Fitting a nanobody loop to a bacterial mRNA interferase

How does a binder hold on to a surface that is part greasy and part polar? On this bacterial mRNA interferase, an RNA-cleaving enzyme, the site mixes hydrophobic and charged side chains along several strands, next to a loop with exposed backbone. A nanobody has to cover the nonpolar parts while making up for the water it strips from the polar ones.

The target sequence: MPKATRGEIWAVEFDPAVGAEIRKVRPAVVMNARNVGRLPLCIVVPLTDWKPIFADCIWFTEIAPTLENGLTKLSGADAFQVKSFSENRLKQRLGRLADAEVTSIAAAIALCVGHR

The starting nanobody: DVQLVESGGGLVQPGGSLRLSCAASGRTSSIDIMGWFRQAPGKEREFIGAIELSKNMIYYAVSEKGRFTISRDNSKNTLYLQMNSLRPEDTAVYYCAAVRPTLSARSELFYDYWGQGTLVTVSS

Every structure here is computed, and every effect comes from comparing predicted interfaces rather than from measurement. Residues are numbered sequentially along each chain, not by an antibody scheme.

The starting binder meets the target mainly through its third antigen-binding loop, CDR3, which holds all the positions from 99 to 110 discussed below. Y59 adds a contact from CDR2. Each mutant is built on the best design so far and compared with it.

What happens when L109N and F110I are made together? The binder's L109 rests against target K91, and F110 covers a strand patch formed by target A11, V25, R26, P27 and L94. The mutant is predicted to bind far worse and is dropped. It yields no reliable pose, so lost hydrophobic contact is only a guess, and neither replacement can be singled out.

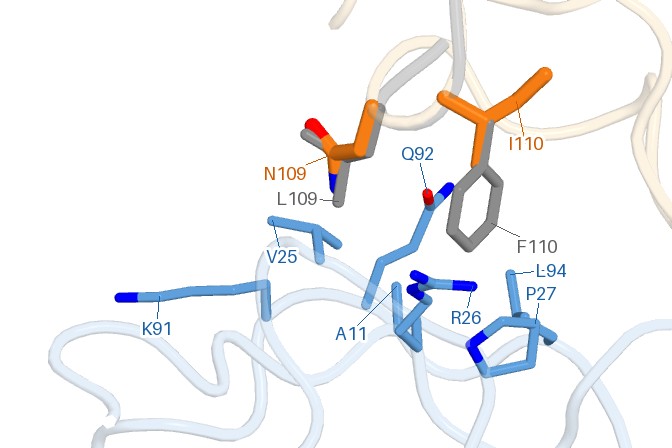
L109N and F110I are laid onto the earlier pose, with old side chains gray, new ones orange and target residues, including V25, P27 and K91, blue. These views use one predicted model apiece and draw its polar contacts as dashes; the text counts only contacts that most of the models share.

How about Y59D with F110M? Binder Y59 leans on T72 in the target's loop, while F110 occupies the strand patch. This pair comes out far behind in the prediction, again without a trustworthy pose. Removing aromatic rings from two parts of the interface may be too much, and the starting design stays.

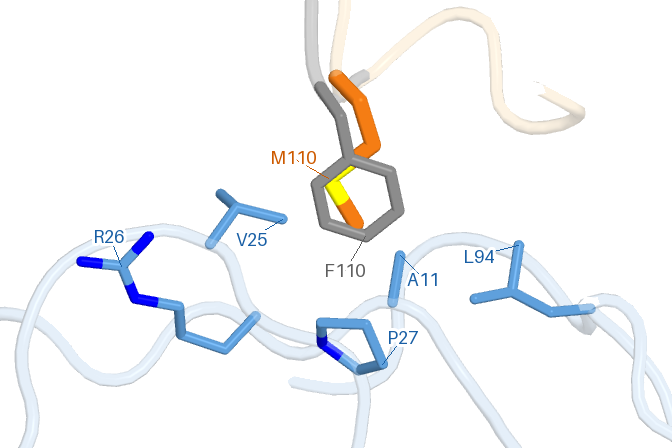
F110M is shown with target A11, V25, R26, P27 and L94.

What is the effect of T102V, where the binder's threonine grazes target T72 and K73? It is predicted to be beneficial and is carried forward. Valine makes the same faint contacts, though binder R106 now reaches target G70. Exchanging a hydroxyl for a methyl may help CDR3 settle, but the contacts at position 102 do not explain the gain.

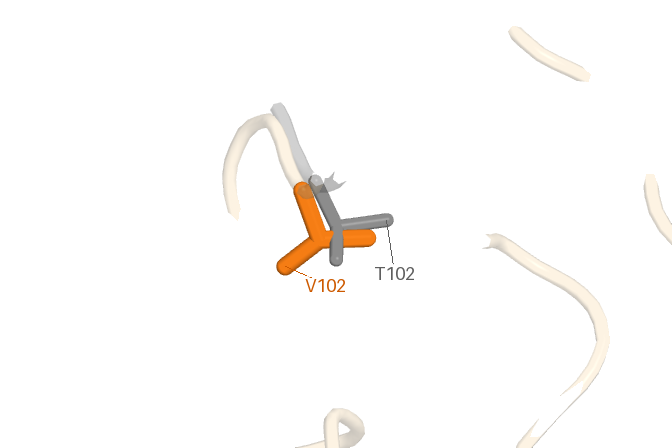
T102V is shown, with no target residue near enough to draw.

What does P101Y do to a binder position where proline just brushes target K73? The prediction is neutral, so proline stays. Tyrosine hydrogen-bonds to target D49 and lies against both D49 and K73, but binder L103 loses its packing with K73, and binder L109 leaves target K91. The gains and losses plausibly cancel, which is a reason to look beyond the replaced residue.

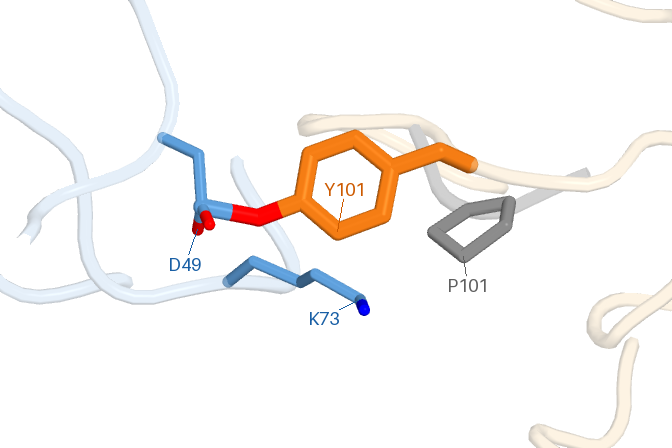
P101Y appears beside target D49 and K73.

And F110L alone, in the strand patch where the binder's ring spans from target A11 to L94? It is expected to reduce affinity and is not kept. Leucine holds on to target V25 and P27 but loses A11, R26 and L94. Being hydrophobic is apparently not enough, since the smaller side chain covers less of the patch.

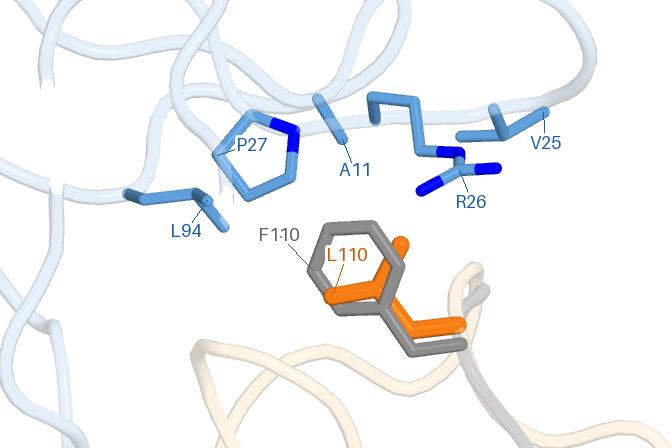
F110L is drawn among target A11, V25, R26, P27 and L94.

What follows from R106Y, where the binder's arginine now lies against target G70? This mutant is predicted to bind better and becomes the best design so far. Tyrosine contacts both G70 and T72. Glycine leaves the target's backbone exposed, and a flat, rigid ring probably covers that stretch better than a flexible charged chain.

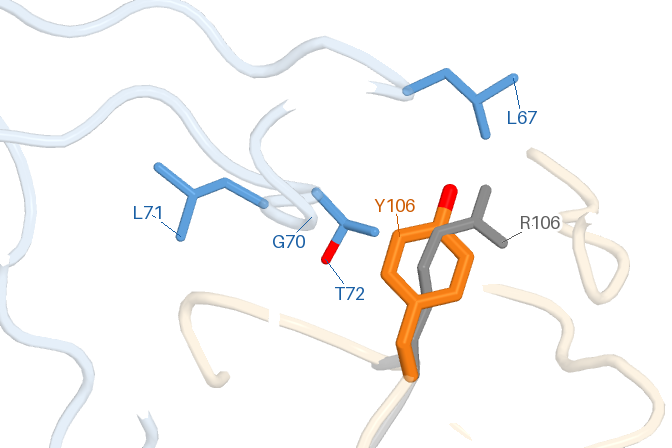
R106Y is shown with target L67, G70, L71 and T72.

Do V99S and E108S make a difference from the margins? Binder V99 has no consistent contact with the target, and E108 only skims target Q92. The pair comes out ahead in the prediction, and both are kept. Neither serine adds a contact, so the interface offers no clear explanation. A change in loop shape or the loss of a negative charge could contribute, and the credit cannot be divided.

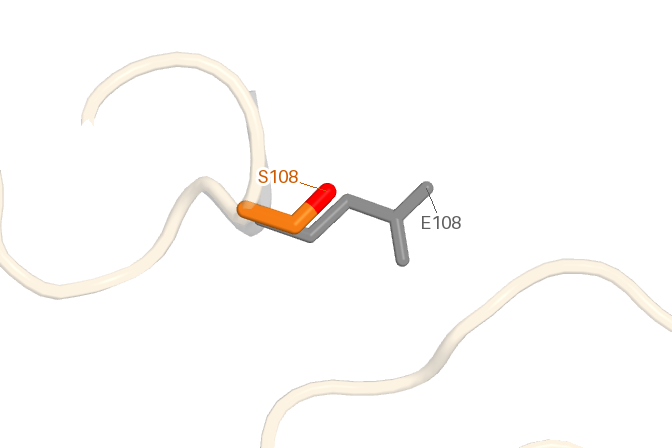
E108S is shown, with no target residue within drawing range.

How does F110E fare, putting a carboxylate where the binder's ring meets the strand patch, including target R26? The replacement is predicted to be deleterious, and phenylalanine remains. Glutamate touches only target P27 and forms no salt bridge with R26. A nearby arginine seems not to make this largely nonpolar surface a good home for an acid.

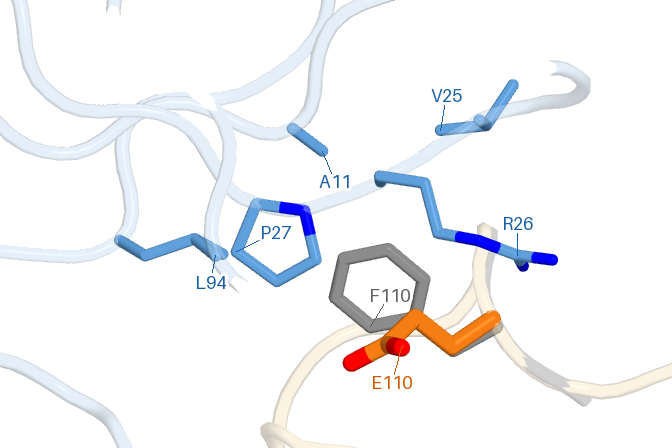
F110E appears with target A11, V25, R26, P27 and L94.

What about L103I together with Y106L? Binder L103 nestles among target P27, L47, T48, D49 and K73, with backbone hydrogen bonds to T72 and K73, while Y106 covers target G70 and T72. Predicted binding is far worse, and the mutant is discarded. Isoleucine keeps the leucine's contacts and adds target L71, and binder E52 gains a salt bridge to K73. However, binder positions 105 and 106 both lose their packing against T72. That casts suspicion on Y106L, though a double mutant cannot prove it.

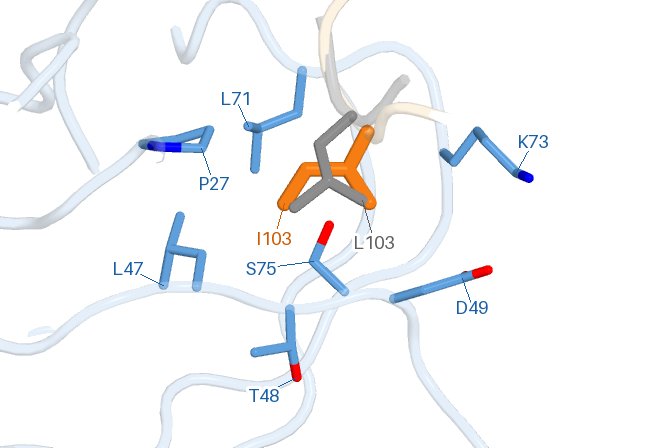
L103I is drawn with target P27, L47, T48, D49, L71, K73 and S75.

Does V102I change anything, adding a carbon where the binder's valine lightly touches target T72 and K73? It comes out level in the prediction, so valine is retained. Isoleucine only grazes K73. Elsewhere, binder Y59 gains a hydrogen bond to the backbone of T72, while binder K55 approaches the like-charged K73. These shifts may offset each other, and the extra carbon finds little to touch.

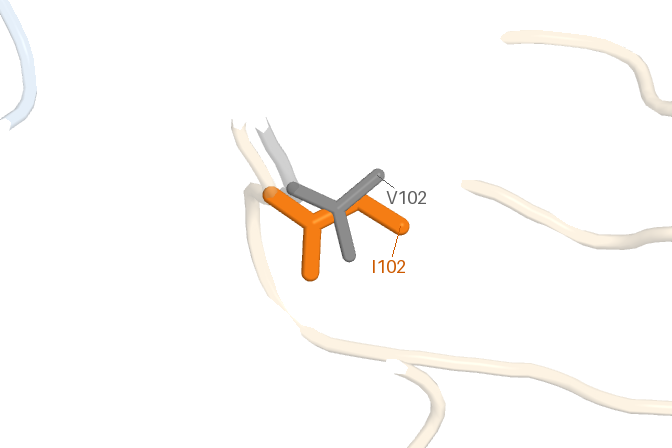
V102I is shown without target residues, none being close enough.

What does Y106L do by itself, exchanging the binder ring that lies over target G70 and T72? It is expected to reduce affinity sharply, and tyrosine stays. Leucine reaches G70 but not T72, and binder A105 also stops packing against T72. This replacement seems enough to account for the earlier result with L103I, whose own effect remains unknown. The ring's breadth appears to matter more than hydrophobicity alone.

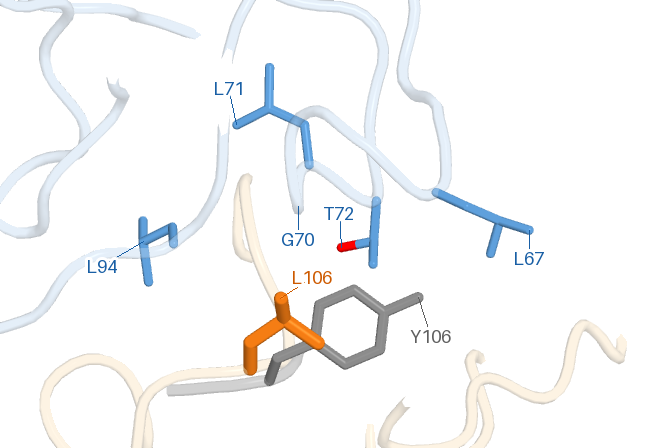
Y106L appears with target L67, G70, L71, T72 and L94.

Where does F110V land? The binder's phenylalanine still lies across target A11, V25, R26, P27 and L94. The mutant is predicted to bind worse and is left behind. Valine manages only a faint contact with target V25. Its short, branched side chain probably cannot reach across the patch, in keeping with the coverage that leucine loses at this position.

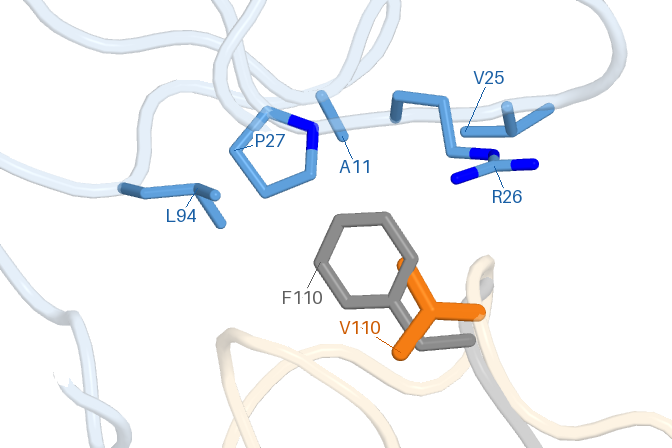
F110V is shown with target A11, V25, R26, P27 and L94.

How does A105Q combine with Y106H? Binder A105 touches target T72 and hydrogen-bonds to it through its backbone, next to where Y106 covers target G70 and T72. The prediction puts this mutant far behind, and it is set aside. There is no dependable pose to inspect. Glutamine might crowd the target's loop, or histidine might be too small and polar to stand in for tyrosine.

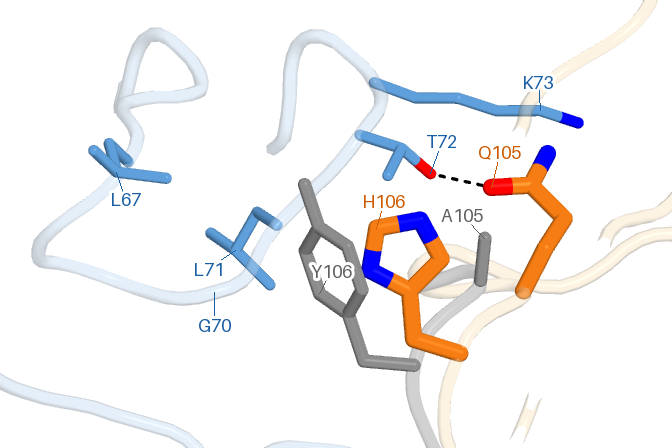
A105Q and Y106H are drawn with target L67, G70, L71, T72 and K73.

What comes of pairing Y59T with S104T? Binder Y59 rests on target T72, and binder S104 hydrogen-bonds to the backbone of target G70. Together the replacements are predicted to be deleterious, and neither is kept. The threonine at 104 preserves the bond to G70, but the one at 59 hardly reaches T72. Binder L103 picks up target S75 while losing one backbone hydrogen bond to T72, and binder L109 slips off target K91. The missing ring or the added methyl could be unsettling the fit, and this mutant cannot tell them apart.

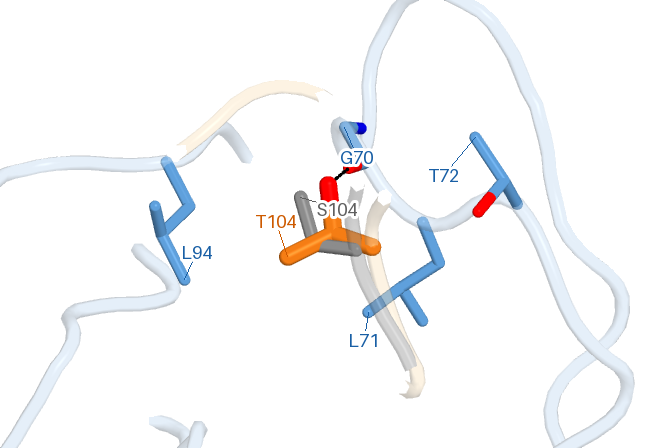
S104T appears beside target G70, L71, T72 and L94.

How does the interface respond to S107D, where the binder's serine hydrogen-bonds to target Q92? The mutant comes out behind in the prediction, so serine stays. Aspartate lies against target Q92 and L94 without making that bond, and binder R100 moves near the like-charged target K24. Giving up a hydrogen bond while placing a charge beside a leucine is likely a poor trade.

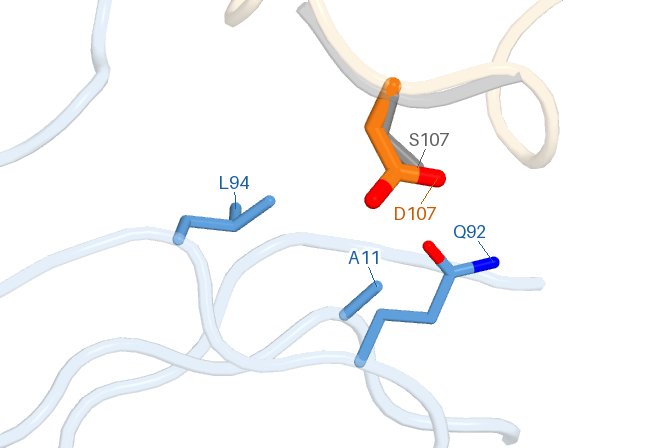
S107D is shown with target A11, Q92 and L94.

And S104M, which puts a long nonpolar chain where the binder's serine bonds to the backbone of target G70? It is expected to reduce affinity greatly and is not adopted. Methionine touches target I9, P27, G70, L71 and L94, but the hydrogen bond is gone. Binder L103 also loses its backbone pairing with target K73, and binder Y106 and L109 part from target G70 and K91, respectively. The bulkier chain probably pushes CDR3 out of place, at a cost that neither its own contacts nor a new salt bridge from binder E52 to K73 can repay.

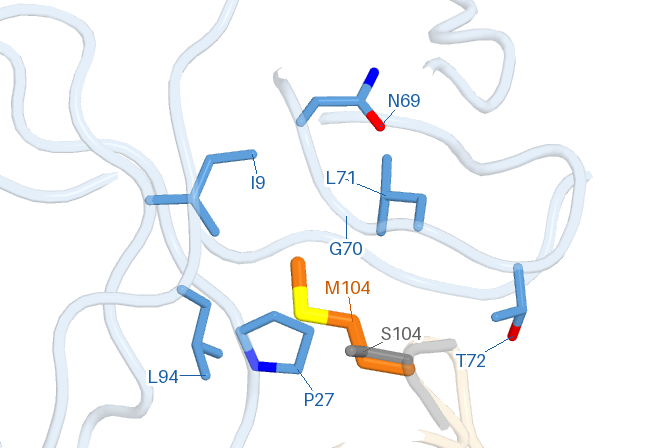
S104M is drawn among target I9, P27, N69, G70, L71, T72 and L94.

The best design overall carries V99S, T102V, R106Y and E108S. It is predicted to bind far better than the starting nanobody, with moderate confidence in the modelled interface.

Its sequence: DVQLVESGGGLVQPGGSLRLSCAASGRTSSIDIMGWFRQAPGKEREFIGAIELSKNMIYYAVSEKGRFTISRDNSKNTLYLQMNSLRPEDTAVYYCAASRPVLSAYSSLFYDYWGQGTLVTVSS

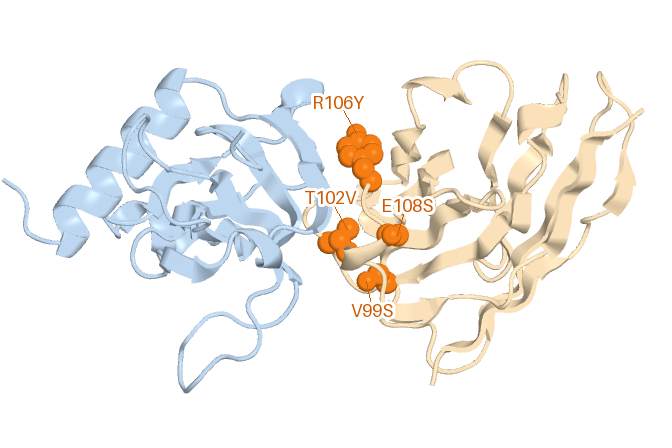
The final complex shows the target in pale blue and the binder in pale orange, with orange spheres for the side chains that differ from the start.

So what does this target want from a binder? The predictions favor a CDR3 with two broad aromatic rings: phenylalanine at 110 across the strand patch, and tyrosine at 106 over target G70 and T72. Binder L103 tucks a hydrophobic side chain against target P27 and L47 while its backbone pairs with the target's loop. Small hydrogen-bonding side chains suit binder positions 104 and 107, where serines meet target G70 and Q92. Binder Y59, A105 and L109 complete the interface, though none is tested alone. At the margins, the predictions favor valine or isoleucine at 102, and the serines at 99 and 108 as a pair.

They argue against smaller aliphatic side chains in place of either ring, acids at 107 or 110, and a long side chain at 104. Extra contact appears to be worth little here if it disturbs the binder's close fit along the target's loop from G70 to K73.